# Binding a bacterial dehydratase, side chain by side chain

A phenylalanine on a strand of the target offers a binder two things: a ring to lean against and a backbone to hydrogen-bond with. The target is beta-hydroxyacyl-ACP dehydratase from a Nitrospirota bacterium, and the binder is a 94-residue minibinder.

Target sequence: MRPYEQLPHRHPFIMLDAAEVLEEGRRARGSRQITSNDPIVLPDGTLPQVYIIESMAQVSGIASSRKDSSLFAGITGLTFHGIVRAGDTLEVESTVERSIGNMYIFTARALAAGKVIAEGGIVLHFDESHGG

Starting design: NPPFTLDLFIQQSDPDDETADVDISFRDADGNRFRLRERLRFDEPIDLRDLADRRRVILAAANSLSLRPASPSARMLQELLIELGHLGFFPRAN

Backbone model:
């Protein structure tokens, strides 16, 4: 049951070409240029939706301004409206909506070709014992 | 295939317990809904703070869908869970 645990290049995978804090501890954005030779792009030129989720989680981590490790705790009402294709710039924004201790709830959205292609909630749990 | 909506939660009452609870909802473009709500059992203690254990839970949830009647929504959810188990949802490592 553990063949996937032996794929060292799967995670942590850096999704972002660029990232920027818009409001310290509150909002961030990031982007990636999706090209036809990008290893995560399928032969038909589309980006699997899981990489959009991963990008949203990474931008959310940046928005938190936390230095310690985070674990994915949940997804709330995450709606996908469209597909990202080679030639698009994937843009992601995330905002801290609230936190309770080490549990952070974010509202995030992803855009490509001028359209919101995904939006919803990301929940991360931060682990202070890791020390950042 | 978009549009679809996903809710996903995994949780555990006791980190040294051999079980984890999953509550996953999927809604496709036609408004069809699918919900997987299960307590998954393992042969060893599971700690959701550990990356490998969290992946194991997600992949076990994907496997449990193989024990249910097939549907397009269940198949889409299973494929998504397998990919999520590969990625692990860990945006910051250091």
């Amino acid at each position: 049951m553990r063949p996937y645990e032996q794929l060292p290049h799967r995670h942590p995978f850096i999704m972002l070409d660029a990232a920027e804090v818009l409001e310290e501890g509150r909002r961030a954005r990031g982007s990636r240029q999706i090209t036809s030779n990008d290893p995560i792009v399928l032969p038909d030129g589309t980006l699997p939706q899981v990489y959009i989720i991963e990008s949203m989680a990474q931008v959310s981590g940046i928005a938190s301004s936390r230095k310690d490790s985070s674990l994915f705790a949940g997804i709330t009402g995450l709606t996908f409206h469209g597909i990202v294709r080679a030639g698009d710039t994937l843009e992601v924004e995330s905002t801290v909506e609230r936190s309770i201790g080490n549990m952070y709830i974010f509202t995030a959205r992803a855009l490509a070709a001028g359209k919101v292609i995904a939006e919803g909630g990301i929940v991360l749990h931060f682990d202070e014992s890791h020390g950042g | 295939n978009p549009p679809f909506t996903l809710d996903l939660f995994i949780q555990q009452s006791d980190p040294d317990d051999e079980t984890a609870d999953v509550d996953i909802s999927f809604r496709d473009a036609d408004g069809n809904r699918f919900r997987l709500r299960e307590r998954l059992r393992f042969d060893e203690p599971i700690d959701l703070r550990d990356l490998a254990d969290r992946r194991r839970v997600i992949l076990a949830a994907a496997n449990s869908l193989s024990l249910r009647p097939a549907s397009p929504s269940a198949r889409m959810l299973q494929e998504l869970l397998i990919e999520l188990g590969h990625l692990g949802f860990f945006p910051r490592a250091n």

That phenylalanine is target F72. At the start, binder F89 rests on it and binder R54 bonds to its backbone. The binder's first strand pairs with target I75 through F80, its second helix covers target V50 and I53, and its tail reaches target A57 and L124.

All structures here, and the direction of every change in binding, come from computation and have not been checked by measurement. Each variant is built on the running best, and substitutions always refer to the binder.

## The second helix and the tail

What happens when E83D shortens an acid while F89L and F90R replace two aromatic rings?

Result: The variant is predicted to bind better than the start. Binder D83 stays against target V50. Position 89 gives up target I53 and F72, and position 90 leaves target L71 to graze P12. These mostly lost contacts do not explain the gain. All three substitutions carry forward into the running best.

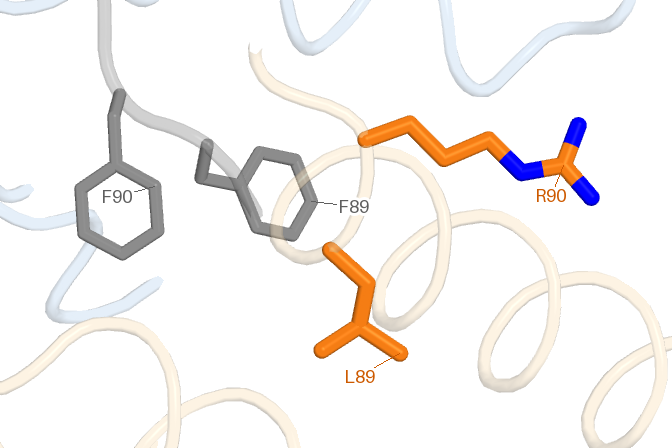
F89L and F90R, with the old binder laid onto the new pose, old side chains gray and new ones orange; target residues, blue in other close-ups, are too distant to draw. Here and below, any dashes link polar atoms that lie close in one sampled model; the discussion ignores those that don't recur across predictions.

## The paired strand and the neighbouring helices

How does the design respond to T5L and F9Y on the strand, with L84M on the second helix?

Result: Predicted binding is far weaker than for the running best. Leucine lacks the hydroxyl of binder T5, and the hydrogen bond to target T79 disappears. Binder M84 meets target F72 instead of V50 and I53, while binder Y9 stays on target T76. Either lost interaction could account for the drop.

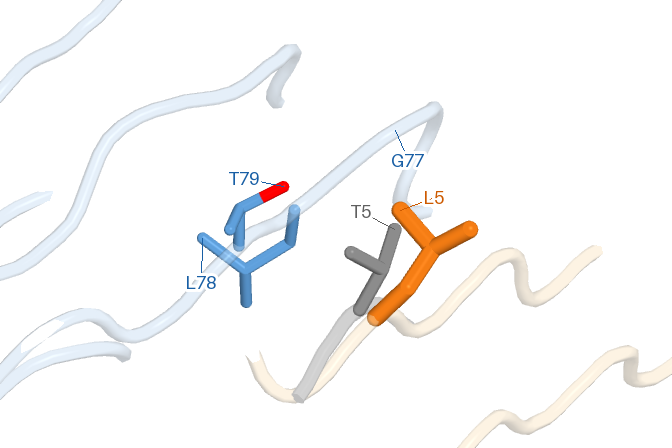
T5L beside target G77, L78 and T79.

Suppose F9M is joined by R54L and D83L, which turn two charges into leucines. What follows?

Result: This variant scores below the running best. The leucines keep their predecessors' partners, target L71 and V50, but the pose shifts. Binder M9 leaves target T76, and binder P2 comes off target F80, H81 and G82.

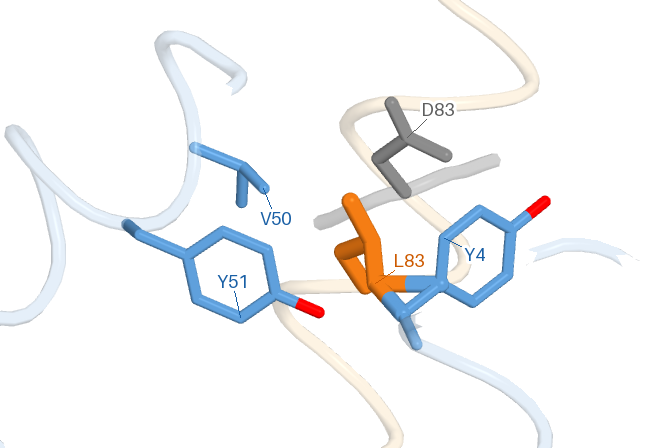
D83L with target Y4, V50 and Y51.

What about F9R on the strand, S73V on the second helix and R92F in the tail?

Result: Predicted binding is essentially unchanged, and the running best stays. Binder R9 loses target T76, position 73 still has no steady partner, and binder F92 only brushes target Q58, G61 and I62. The ring at position 9 seems dispensable, unless another change compensates.

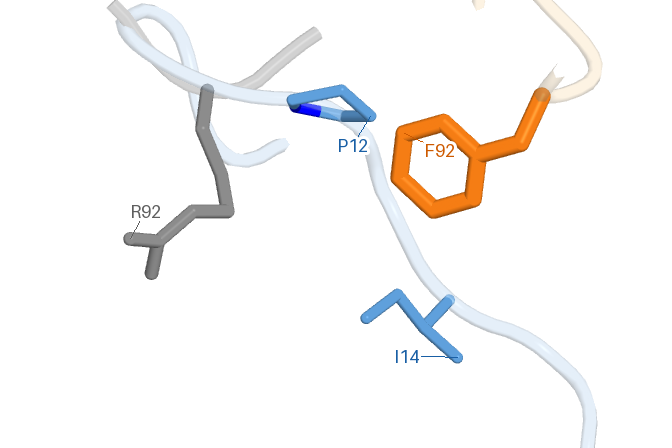
R92F near target P12 and I14, with the old binder laid onto the new pose.

## The loops and the end of the second helix

Where do D50W, in the loop before the first helix, L87V and R92Y take the design?

Result: The predicted effect is positive. Binder W50 lies against target H130, where the aspartate had no steady partner, plausibly because a broad ring packs well on histidine. The smaller binder V87 keeps target V50 and Y51 while releasing F13 and E54, and binder Y92 skims target I14, Q58, G61 and I62. Binder L89 also gains a backbone hydrogen bond to target E54. No single substitution can claim the gain, and all three enter the running best.

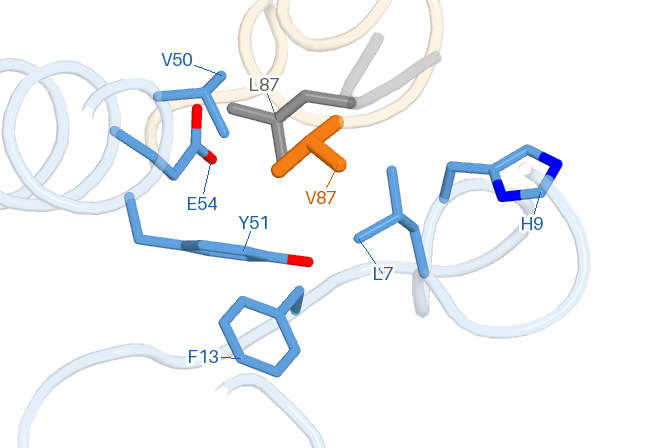
L87V among target F13, V50, Y51 and E54.

What comes of L8F on the strand, together with R49G and L89I in the loops?

Result: The variant is predicted to bind worse than the running best. Binder F8 preserves the leucine's contacts with target F72 and I75. Glycine at 49, having no side chain, hardly reaches target H130, and binder I89 loses the backbone bond to target E54. Those loop changes look the likelier causes.

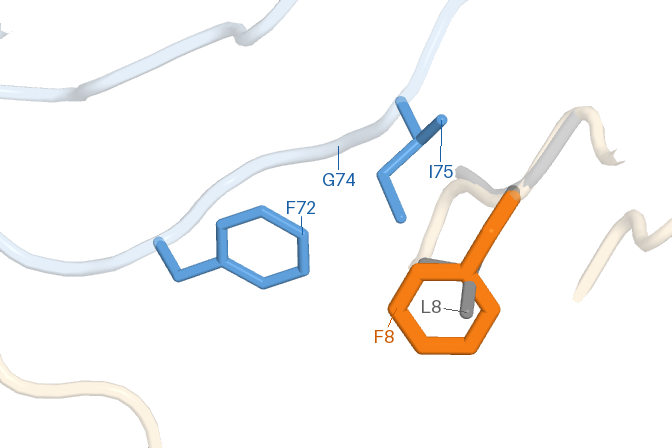
L8F next to target F72, G74 and I75.

Proline restricts a loop's shape, so what happens when P2K and P91V replace two of them, alongside L80F?

Result: Predicted binding is weaker. Binder P2 sits on target H81, G82 and I83, whereas lysine merely grazes target F80. Position 80 of the binder loses target Q49, and position 91 loses target S70. Looser chain ends may contribute.

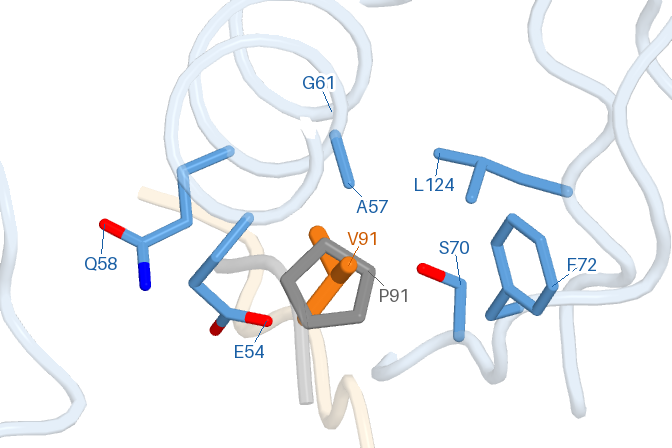
P91V among target A57, S70 and L124.

## The helical face over target V50 and I53

How do L84A and H86T, both smaller side chains, fare with P91V?

Result: They score far below the running best. Alanine at 84 scarcely reaches target V50 and loses I53, probably leaving this hydrophobic patch poorly covered. Binder T86 loses target Y4, and binder V91 exchanges target A57 and S70 for L71.

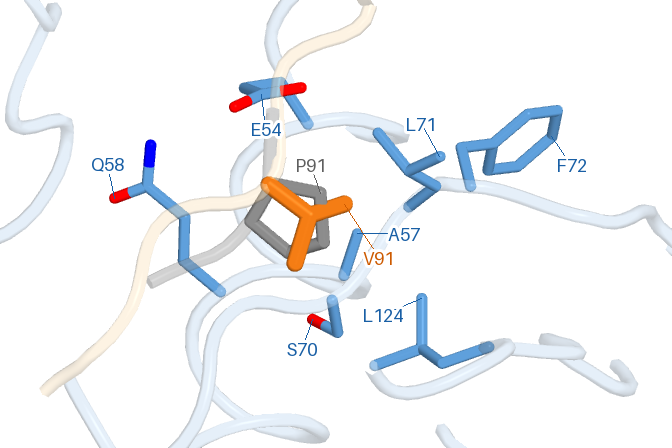
P91V with target A57, S70, L71 and L124.

What if I82T, D83L and G88R rearrange the polar and nonpolar groups around the helix end?

Result: The predicted effect is strongly negative. Binder L83 adds target I53 but cannot keep the salt bridge that D83 makes with target R2 in the running best. Binder T82 settles on target Y4, and binder R88 brushes target L71 and F72. The pose shifts, and the new contacts apparently fail to offset the losses.

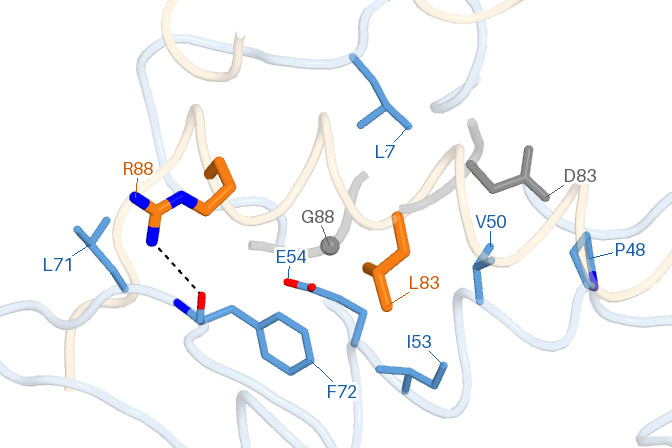
D83L and G88R around target V50, I53, L71 and F72.

What do two glutamines, R54Q and L84Q, do in combination with P91V?

Result: The variant is predicted to bind far worse. Binder Q54 loses the arginine's hydrogen bond to the target F72 backbone. Binder Q84 loses target I53 and brings a polar amide to a nonpolar patch. Since valine at 91 keeps the proline's partners here, suspicion falls mainly on the glutamines.

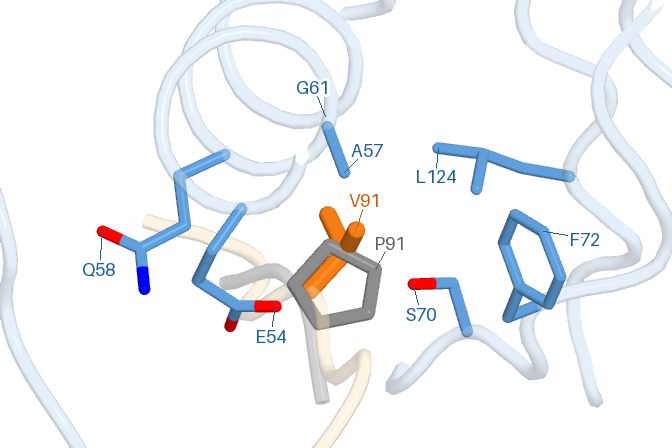
P91V facing target A57, S70 and L124.

And if the substitutions are L51F on the first helix, L84R on the second and A93V in the tail?

Result: Predicted binding is much weaker, and the binder takes a different pose. Binder R84 abandons target V50 and I53, a patch likely to resist a charge. Position 51 moves from target L71 to F13, Y51 and E54, while position 93 remains free.

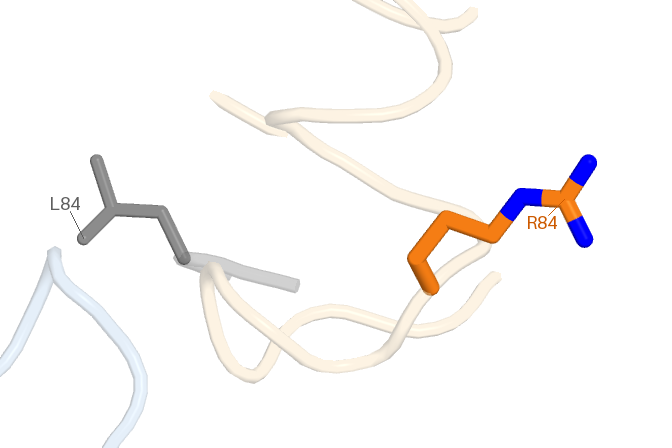
L84R, with the old binder laid onto the new pose and no target residue near enough to draw.

## The tail and its surroundings

What should we expect from the charge reversal E79R, with L89V and A93L?

Result: This variant scores below the running best. Position 79 loses its faint contact with target R2, and binder L93 finds no partner. Binder V89 touches target E54 and F72 but lacks the backbone bond, as isoleucine did. Both branch close to the backbone, which may alter the loop's shape.

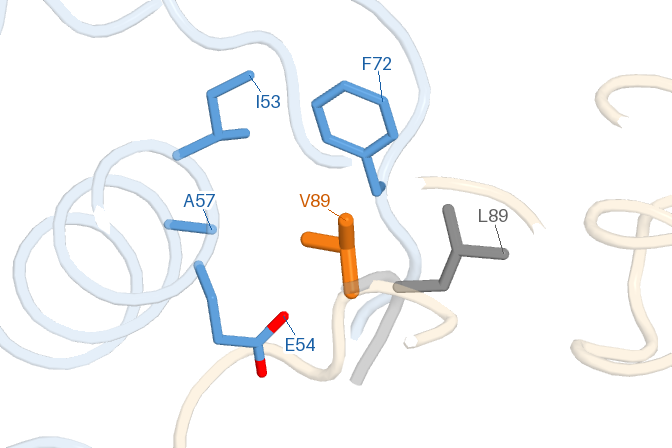
L89V beside target I53, E54, A57 and F72.

How does the interface take three phenylalanines, H86F, L89F and Y92F?

Result: The predicted effect is negative. All three rings find partners: position 86 on target Y4, 89 on target I53 and F72, and 92 on target I62. Yet the backbone bond to target E54 is missing again, so leucine at 89 may matter more for the backbone placement it allows than for the surface it covers.

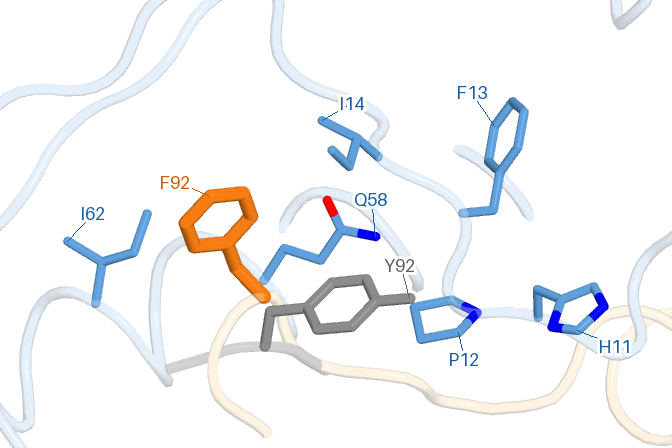
Y92F near target I14, Q58 and I62.

What follows from P3E near the start of the chain, V87M on the helix and A93H in the tail?

Result: The variant scores about level with the running best and is not kept. Binder E3 hydrogen-bonds to target H81, binder M87 adds target F13 and E54, and binder H93 bonds to the backbone of target R66 and D68. Meanwhile binder P2 loses target H81 and G82, and binder L8 loses target F72. Gains and losses may cancel.

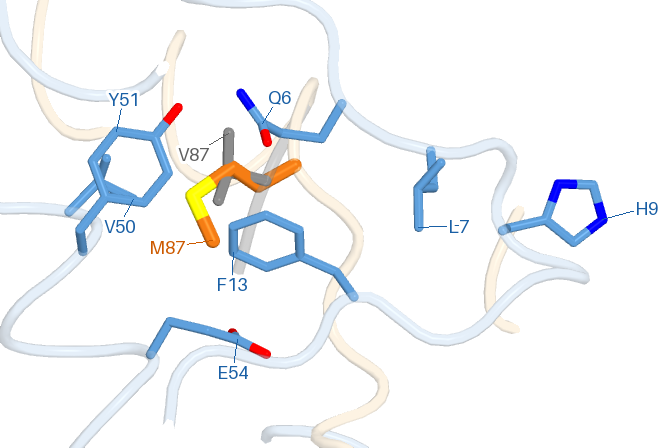
V87M among target F13, V50, Y51 and E54.

What happens when the conservative L80M and D83E accompany R90E, a charge reversal in the tail?

Result: Predicted binding is far weaker. Binder E83 keeps its charge but loses the salt bridge to target R2, suggesting that length matters too. Binder M80 only skims target V50 and I53. Position 90 makes light contacts before and after, leaving its role unclear.

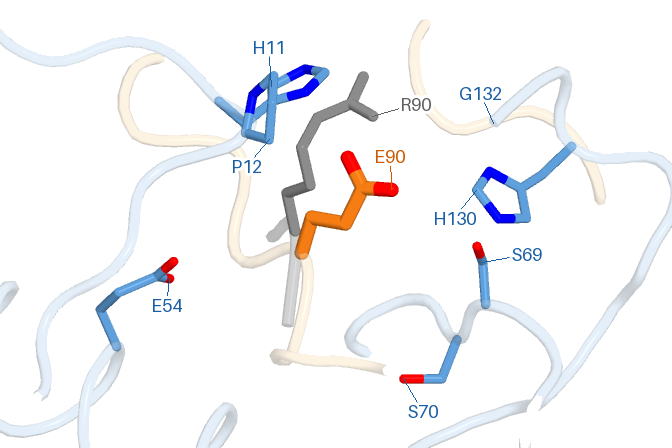
R90E near target E54, S69, S70 and G132.

## The start of the paired strand

How does a more polar strand, with F4R, T5E and F9S, behave?

Result: It scores far below the running best. Binder R4 keeps the backbone bond to target F80 and adds a hydrogen bond to target Q49. However, binder E5 loses the bond to target T79, binder S9 has no steady contact, and the pose shifts. Threonine and phenylalanine favor strand structure, so replacing them may also unsettle the pairing.

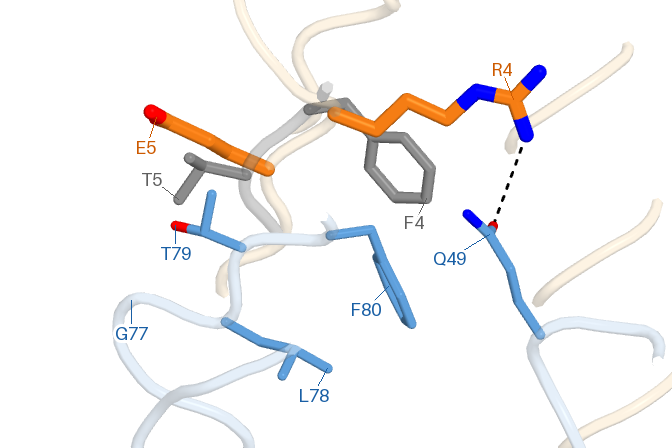
F4R and T5E with target Q49, T79 and F80.

What if F4R comes instead with W50D and E79A?

Result: The variant is predicted to bind much worse. Binder R4 retains its backbone bond but no longer rests on target F80. Binder D50 loses target H130, and binder A79 loses a slight touch on target R2. Removing either aromatic ring could be responsible.

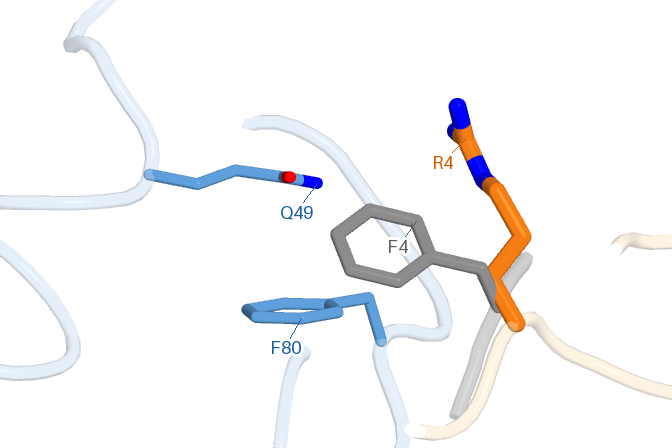
F4R beside target Q49 and F80.

## The whole interface

The best design overall is the fifth variant, carrying D50W, E83D, L87V, F89L, F90R and R92Y. It is predicted to bind far better than the start, and its interface is modelled with confidence.

Final design: NPPFTLDLFIQQSDPDDETADVDISFRDADGNRFRLRERLRFDEPIDLRWLADRRRVILAAANSLSLRPASPSARMLQELLIDLGHVGLRPYAN

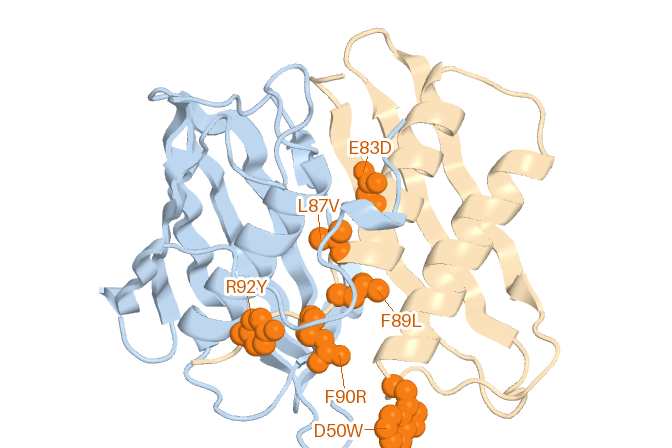
The final complex, with the target pale blue, the binder pale orange and side chains that differ from the start as orange spheres.

So what does this target want? Because substitutions always come in groups, each preference is an inference.

The predictions favor a strand whose backbone, at binder F4, L6 and L8, pairs with the target between I75 and F80. They favor keeping the ring at 4 and the hydroxyl at 5, which faces target T79. Position 9 appears more tolerant.

On the second helix, they favor leucines at 80 and 84 over target V50 and I53, a nonpolar residue at 87, and a short acid at 83 for target R2. Every variant that replaces binder L84 is predicted to bind far worse.

Around this core, they favor binder R49 and W50 against target H130, binder R54 bonding to the target F72 backbone, leucine at 89, and proline at 91 on target A57 and L124. They argue against shrinking position 84 or making it polar, lengthening or neutralizing the acid at 83, and trading the existing hydrogen bonds or salt bridge for extra hydrophobic contact.